# A nanobody against a fungal rhodanese domain

The target, a rhodanese domain-containing protein from Hypocreomycetidae: MMKEDESVAGKDYLLIDLRRTDHQGGTIRGSINLPAQSLYPALPTVYNMIKAAGIRRVIWYCSSSRGRGTRAACWFSDYLEEKGDTSTQSLILLDGIKGWAKGGAEYVECIDDYDHAYWESQ

The starting nanobody: QVQLVESGGGLVQAGGSLRLSCAASRRGYSIYEMAWFRQAPGKEREFVAKINLRSGTTTYGDSVKGRFTISRDNAEYLVYLQMDSLKPEDTAVYYCAAGQGVVYLGRLIEFQYWGQGTQVTVSS

The predicted pose of the binder on its target:
């Protein structure tokens, strides 16, 4: 989906980077950074934005998506149910940016401000 | 790691009932949804039912709607599939699945964890 022809961040999906102090190694192209610690009160605003934009998929990630990414996805899924919204998906980027950075050249190419030294040490 | 174990399969006469169970080991990330799929020989895997473990909301495939009921145990990651009014067409291996919808290397994956399956055979 994200690498499909004509799939555009900000139009077809929203990609949210939840990192704050561990925001290292670059960002996946098309990400918006919204640190997880401030997310919960902002969920209604995120919802209003994606509905106004006609976005049907929201994808959450952090470094590995084992904590913050899963929590954010669940929180937003709960909000969607509260609103009765069945057309929007709340999704986890599995293995986060770490998984993306290890996906080979095709995926590394899509990391803005890629820090080779950082990922070699990981 | 999450492991899923199905039980309750077997042989039953048409018109009869069976109850399948699926237990998930709770290691690692939270499980948001659990589901049942089935696959008959020579056919593609078919969605049967799913349940949201937080809200209890259920969804059913068209071929089983009104005959099958998915439910859960409140205290455990344990889901049931009550299958009533069984038909020979329901004969299949039934698989339990669990997870949260994910994107992996740009591809959408609805369920990350799958059980080994349990055979259900409905005789005419």
């Amino acid at each position: 989906m994200m690498k499909e022809d004509e799939s555009v961040a900000g139009k077809d999906y929203l990609l949210i980077d939840l990192r704050r102090t561990d925001h290292q190694g670059g960002t996946i192209r098309g990400s918006i950074n919204l640190p997880a610690q401030s997310l919960y009160p902002a969920l209604p605003t995120v919802y209003n934005m994606i509905k106004a934009a006609g976005i049907r998929r929201v994808i959450w990630y952090c470094s590995s998506s084992r904590g913050r990414g899963t929590r954010a996805a669940c929180w937003f899924s709960d909000y969607l149910e509260e609103k009765g919204d069945t057309s929007t998906q709340s999704l986890i980027l599995l293995d986060g940016i770490k998984g993306w950075a290890k996906g080979g050249a095709e995926y590394v190419e899509c990391i803005d401000d890629y820090d080779h030294a950082y990922w070699e040490s990981q | 790691q999450v492991q899923l174990v199905e039980s309750g399969g077997g042989l039953v006469q048409a018109g009869g009932s069976l109850r399948l169970s699926c237990a998930a080991s709770r290691r690692g990330y939270s499980i948001y949804e659990m589901a049942w799929f089935r696959q008959a020989p020579g056919k593609e895997r078919e969605f049967v039912a799913k349940i949201n473990l937080r809200s209890g909301t259920t969804t059913y495939g068209d071929s089983v709607k009104g005959r099958f009921t998915i439910s859960r145990d409140n205290a455990e990651y344990l889901v049931y599939l009550q299958m009533d009014s069984l038909k020979p067409e329901d004969t299949a291996v039934y698989y339990c699945a669990a997870g949260q919808g994910v994107v992996y290397l740009g591809r959408l994956i609805e369920f990350q964890y799958w059980g080994q399956g349990t055979q259900v055979t409905v005789s005419s």

The site spans a target helix running through T70 to E81, a strand from Q89 to L93 with L94 just beyond it, and the nearby M1, M2 and Y107. The binder's CDR1 and CDR2 loops face the helix, while CDR3 lies along the strand. Numbering is sequential along each chain and follows no antibody scheme.

However plausible they look, all structures and binding effects here are computed, not measured. Each step mutates the incumbent, the best binder so far, and is compared with it.

## CDR3 along the strand

Binder Q100 hydrogen-bonds to the backbone of target S90 and rests on I92, G101 pairs its backbone with target I92, Q104's parent residue Y104 touches target L94, and L53 has no steady partner. Is L53T+Q100P+G101P+Y104Q predicted to make the association less stable?

No, it becomes more stable in the model, and this variant is the new incumbent. The bond to S90 goes, but P100 still meets I92, P101 adds contact with target L91 while keeping the backbone pairing, and Q104 stays on L94. The prolines may stiffen CDR3 in a useful shape, though no single mutation can be credited.

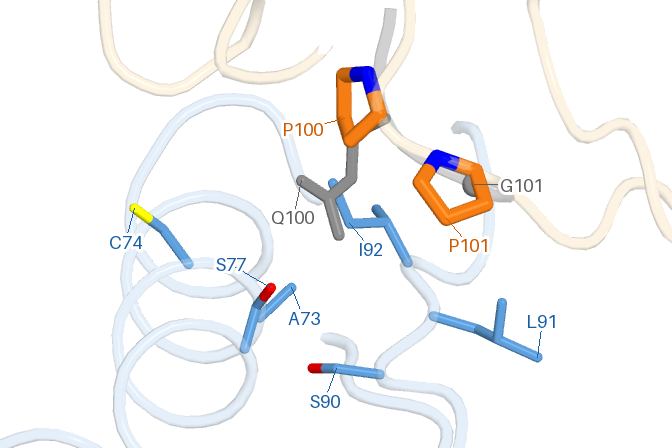
Q100P+G101P near target S90, L91 and I92, with old side chains gray, new ones orange and target residues blue. In every panel, a dashed line is a polar contact in that particular model; the text counts only contacts that most of the models share.

## The helix face and the neighboring strand

Binder Y32 and R54 both lean on target C74, and R54 forms a salt bridge with target D78. Should we expect Y32T+R54D to bind worse than the incumbent?

Yes, far worse, and the model finds no reliable placement for it. Aspartate would set a negative charge against D78, and threonine has much less reach than tyrosine; either could be responsible.

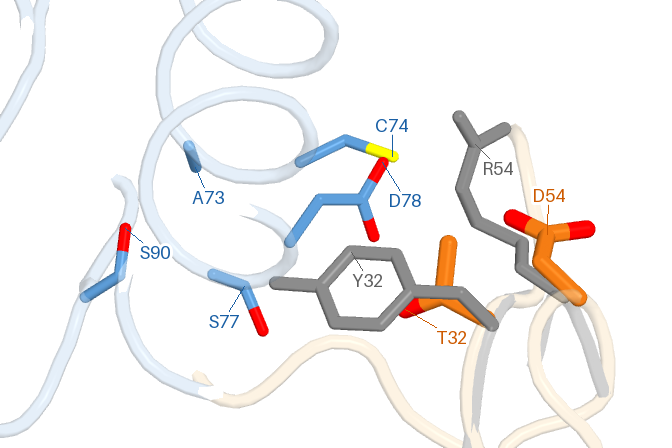
Y32T+R54D laid onto the earlier pose, near target C74, S77 and D78.

Binder S30, in CDR1, only grazes target T70. Does S30D represent an improvement in predicted binding?

Yes, and it is carried forward. D30 also just grazes T70, so its own contacts do not explain the gain. Elsewhere, binder S55 settles against target E81, and G106 gains a backbone hydrogen bond with target M2.

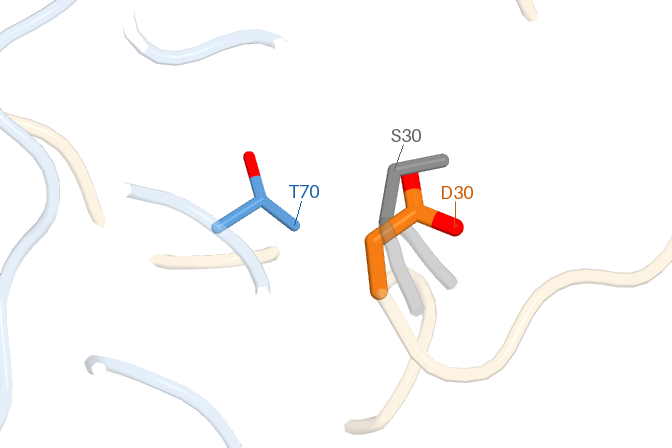
S30D beside target T70.

Binder D30 brushes target T70, S55 hydrogen-bonds to E81, and P101 and L108 lie against target L91. Does D30Y+S55K+P101F+L108S make the modelled association less stable?

Yes, much less stable, with no dependable pose. Three side chains grow while L108 gives up its hydrophobic bulk, so both crowding and lost cover for L91 are possible causes.

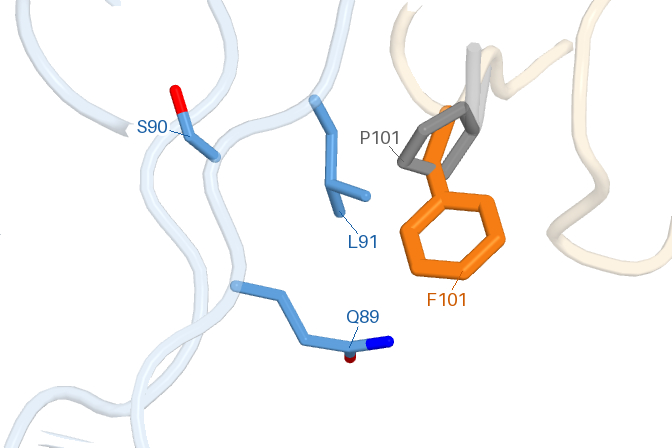
P101F near target Q89, S90 and L91.

Binder S55 sits against target E81 and hydrogen-bonds to it, while V102 touches target I92 and L94. Should S55R+V102F be expected to bind worse than the incumbent?

Yes, far worse; the model cannot settle on a complex. Arginine looks complementary to E81, but both replacements are much larger and may not fit where small residues already reach the target.

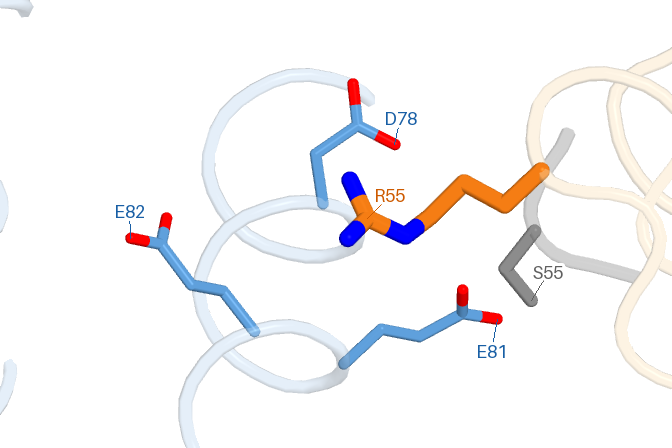
S55R near target D78, E81 and E82.

Binder N52, in CDR2, hydrogen-bonds to target E81. Is N52S a predicted improvement?

No, a regression. S52 hardly reaches E81, and binder S55 loses its close fit against that glutamate. Serine is probably too short to preserve the hydrogen bond.

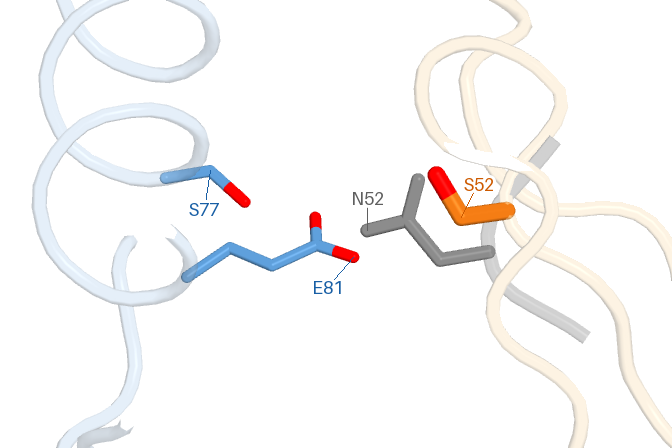
N52S near target S77 and E81.

Binder N52 bonds to target E81, and P101 holds target L91 and I92. Farther along CDR3, L105 rests on target Y107 and bonds to it through its backbone, while G106 pairs with the backbone of target M1 and M2. Is N52Y+P101R+L105Q+G106S predicted to destabilize the association?

Yes, severely, and no trustworthy pose emerges. Polar residues replacing P101 and L105 may weaken hydrophobic contacts, but so many parts of the interface change that the cause stays open.

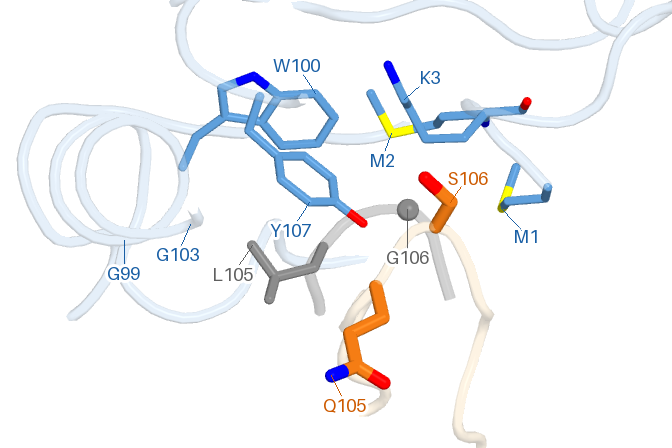
L105Q+G106S laid onto the earlier pose, near target M1, M2 and Y107.

Binder N52 hydrogen-bonds to target E81, and L108 covers target L91. Should we expect N52D+L108P to bind worse than the incumbent?

Yes, far worse, with its position on the target unresolved. Aspartate replaces a hydrogen-bond donor with a charge likely to repel E81, and proline could distort CDR3.

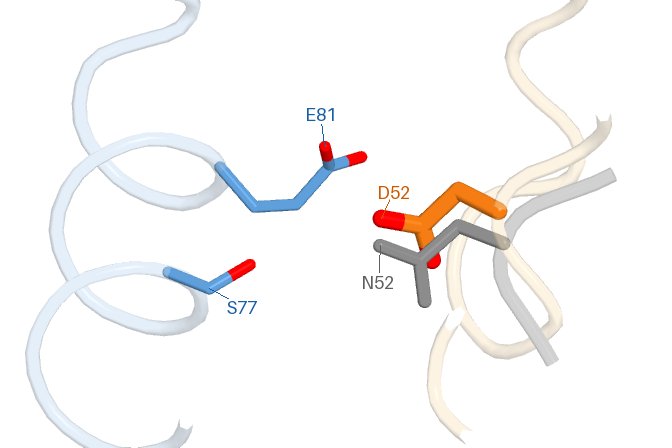
N52D near target S77 and E81.

## CDR3 and its flanking loops

Binder V103 nestles against target I59, L91 and L93, and its backbone hydrogen-bonds with I92 and L94. Does V103L improve predicted binding?

No, it is a regression. L103 keeps the backbone bonds and reaches target M1 and M2, but leaves L93. The longer side chain seems to fit less well despite its new neighbors.

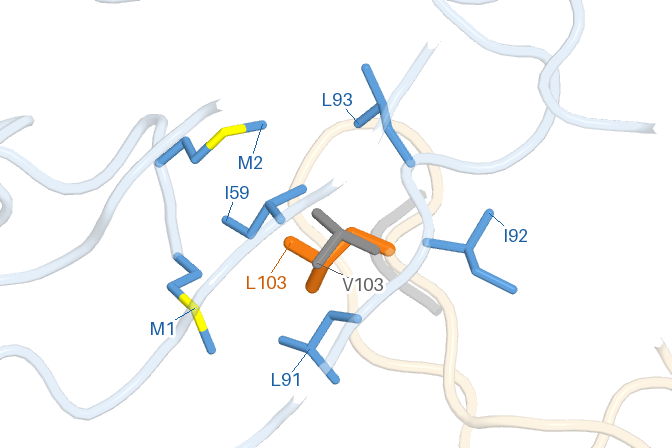
V103L among target M1, M2, I59, L91 and L93.

Binder P101 and V103 both touch target L91 and pair with the target's backbone, and V103 also meets I59 and L93. Does P101R+V103N make the computed association less stable?

Yes, far less stable, leaving no credible pose. A charged and a polar side chain probably suit this hydrophobic patch poorly.

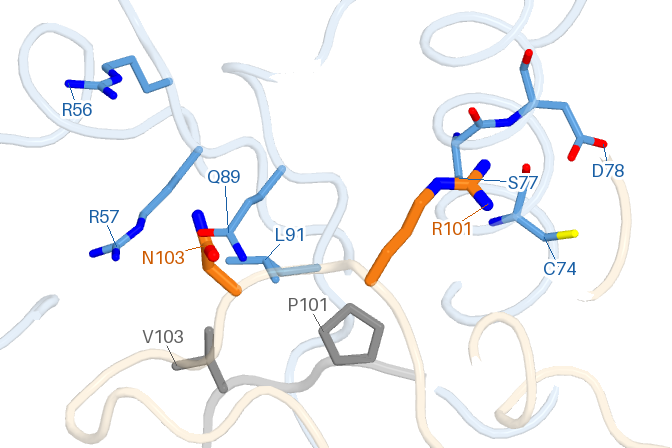
P101R+V103N laid onto the earlier pose, near target Q89 and L91.

Binder G106 has no side chain and hydrogen-bonds to the backbone of target M1 and M2. Should G106Y be expected to bind worse than the incumbent?

Yes, worse. The tyrosine contacts target M2, K3, W100 and Y107, and binder V103 picks up M1. However, the backbone bond to M2 disappears, as do binder L105's bond to Y107 and Y29's contact with target T70. Making room for the ring may displace the binder.

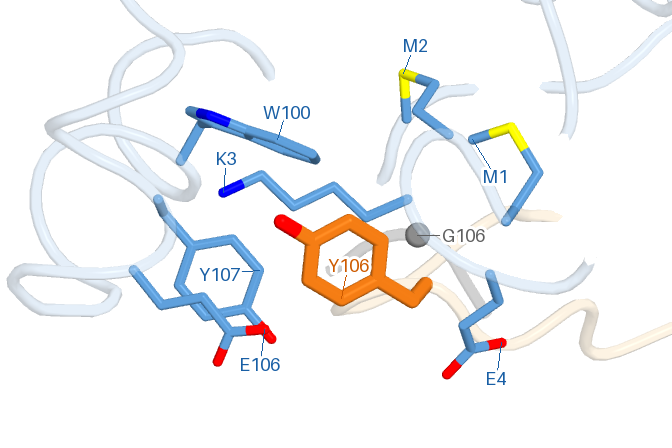
G106Y near target M1, M2, K3, W100 and Y107.

Binder Y32 lies against target C74 and S77, and Q104 against target L94. Is Y32L+Q104K a predicted improvement?

No, a regression. K104 still touches L94, but L32 leaves C74 and only skims S77. Binder R54 loses its contact with C74, S55 its close fit on E81, and G106 its bond to M2. Removing the aromatic ring is a plausible cause, though it is not tested alone.

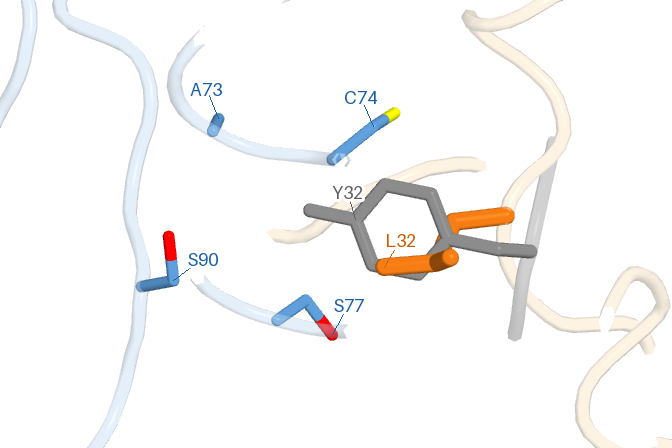
Y32L near target C74 and S77.

Binder P100 rests on target I92, P101 holds L91 and the I92 backbone, Q104 touches L94, and T53 has no steady partner. Is T53S+P100R+P101Q+Q104Y predicted to make the association less stable?

Yes, much less stable. R100 adds hydrogen bonds to target S77 and the S90 backbone, and Q101 bonds to target Q89, but position 101 no longer pairs with I92. Binder R54 and S55 also fit less closely against the helix. New side-chain bonds may be poor compensation for the prolines' rigidity and the lost backbone pairing.

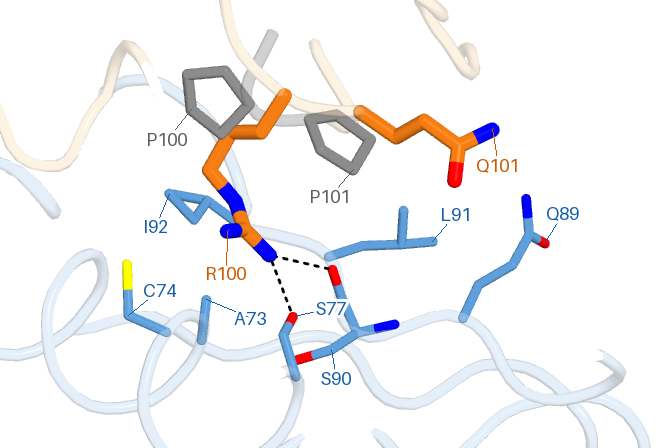
P100R+P101Q near target S77, Q89, S90 and I92.

Binder V103 fits against target I59, L91 and L93. Should we expect V103I, just one carbon larger, to bind worse than the incumbent?

Yes, worse. I103 keeps the same partners and backbone bonds, yet binder S55 loosens against target E81 and G106 loses its bond to M2. Together with V103L, this suggests that even a little extra bulk here unsettles the fit.

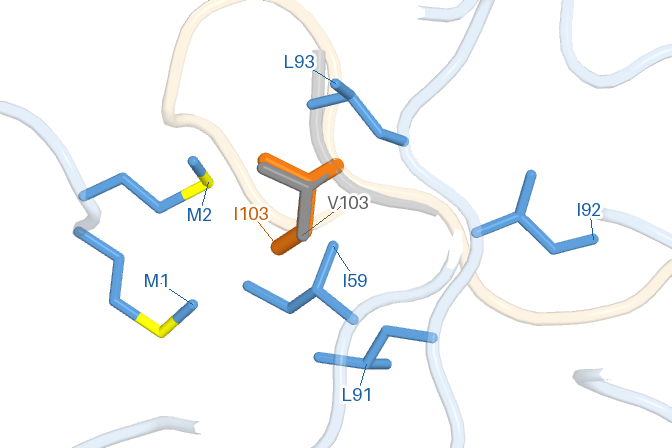
V103I among target I59, L91, I92 and L93.

Binder D30 lightly touches target T70, and V102 spans target I92 and L94. Does D30N+V102I improve predicted binding?

No, it is a regression. N30 sits closer to T70 and binder V103 gains target M2, but binder Y29 loses T70 and I102 loses I92. The missing charge or the added bulk could be to blame.

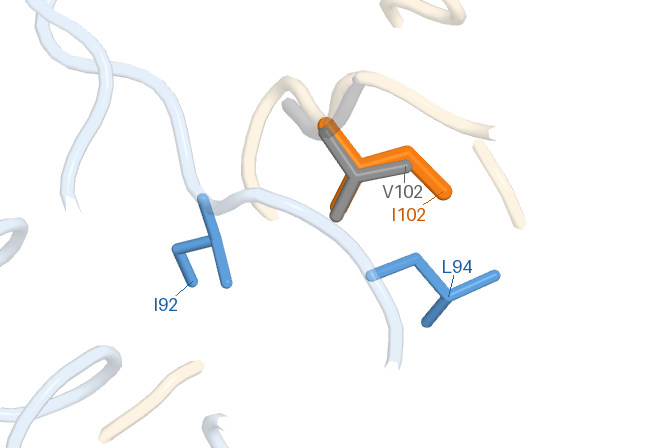
V102I beside target I92 and L94.

Binder V103 occupies the patch formed by target I59, L91 and L93, while L105 leans on target Y107. Does V103Y+L105V make the modelled association less stable?

Yes, drastically, and the binder cannot be placed with confidence. Tyrosine is probably too large where leucine and isoleucine already fare poorly, and the shorter V105 may cover Y107 less well.

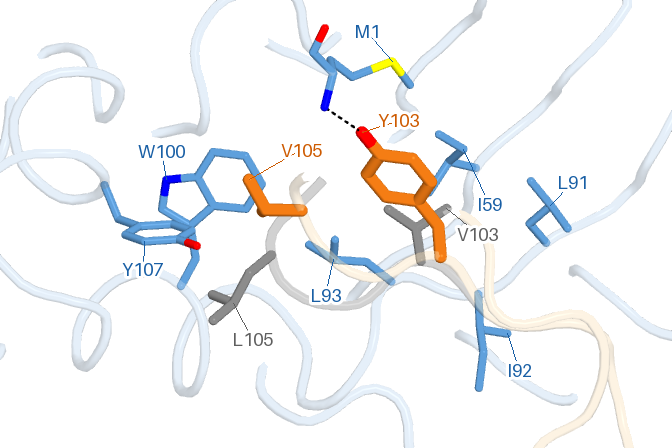
V103Y+L105V near target I59, L91, L93 and Y107.

## CDR1 and CDR2 on the helix

Binder N52 hydrogen-bonds to target E81, while I31 makes no lasting contact. Should I31V+N52R be expected to bind worse than the incumbent?

No, it is predicted to bind better and becomes the incumbent. R52 forms a salt bridge with E81 and bonds to the backbone of target S77. Binder Y29 gains a hydrogen bond to target W75, and Y32 gains bonds to D78. These changes apparently outweigh the lost close contacts of binder R54 with C74, S55 with E81 and V103 with I59. Arginine's reach and charge are the likely explanation, although V31, still away from the target, could help indirectly.

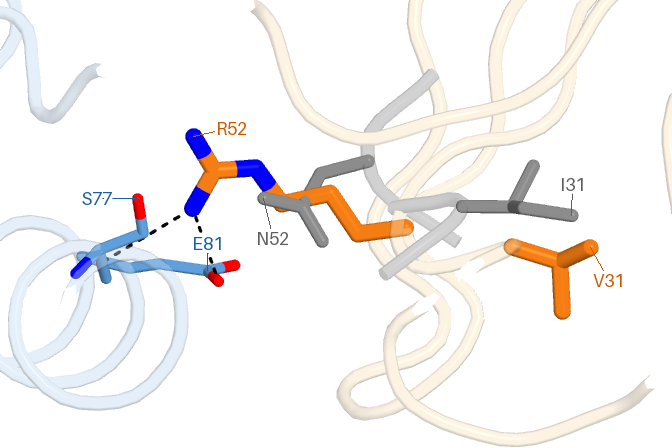
I31V+N52R, with target S77 and E81.

Binder Y29 lies across target T70, R71 and C74 and hydrogen-bonds to W75, while L105 rests on target Y107. Is Y29F+L105I a predicted improvement?

No, a large regression, with no convincing pose. Both mutations look conservative, but phenylalanine lacks the hydroxyl that probably bonds to W75, and isoleucine branches closer to the backbone. Their effects cannot be separated.

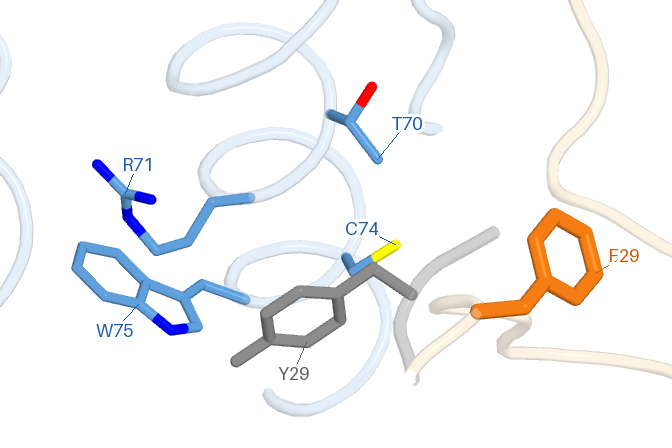
Y29F laid onto the earlier pose, near target T70, R71, C74 and W75.

## What the target wants from a binder

The best design carries S30D+I31V+N52R+L53T+Q100P+G101P+Y104Q. It is predicted to bind far better than the start, with a moderately confident modelled interface.

Its sequence: QVQLVESGGGLVQAGGSLRLSCAASRRGYDVYEMAWFRQAPGKEREFVAKIRTRSGTTTYGDSVKGRFTISRDNAEYLVYLQMDSLKPEDTAVYYCAAGPPVVQLGRLIEFQYWGQGTQVTVSS

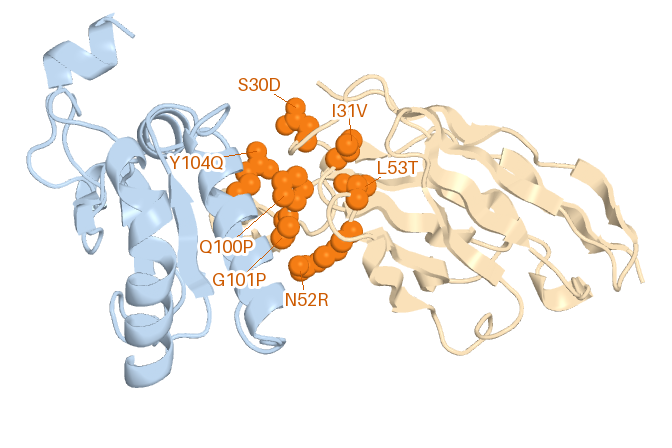
The final complex, target pale blue and binder pale orange, with side chains that differ from the start as orange spheres.

On the helix, the predictions favor positive charges and hydrogen-bond donors facing target D78 and E81. Binder R54 pairs with D78, and R52 with E81, supported by the small hydroxyl residues S55 and T57. Tyrosines at binder positions 29 and 32 provide both broad contact and hydrogen bonds. Aspartate is favored at position 30, for unclear reasons.

Along the strand, they favor a compact, largely hydrophobic CDR3: prolines at 100 and 101, valines at 102 and 103, and backbone pairing with target I92 and L94. Binder L105 covers target Y107, L108 covers L91, and G106 lets the backbone approach target M1.

The clearest things to avoid, each predicted to weaken binding alone, are enlarging V103, putting tyrosine at 106 and shortening 52 to serine. Acidic residues at 52 or 54, long basic ones at 55, and replacements for P101, L105 or either interface tyrosine also fare poorly, though only in combination with other mutations. Added side-chain contacts are not favored when they come at the cost of backbone hydrogen bonds.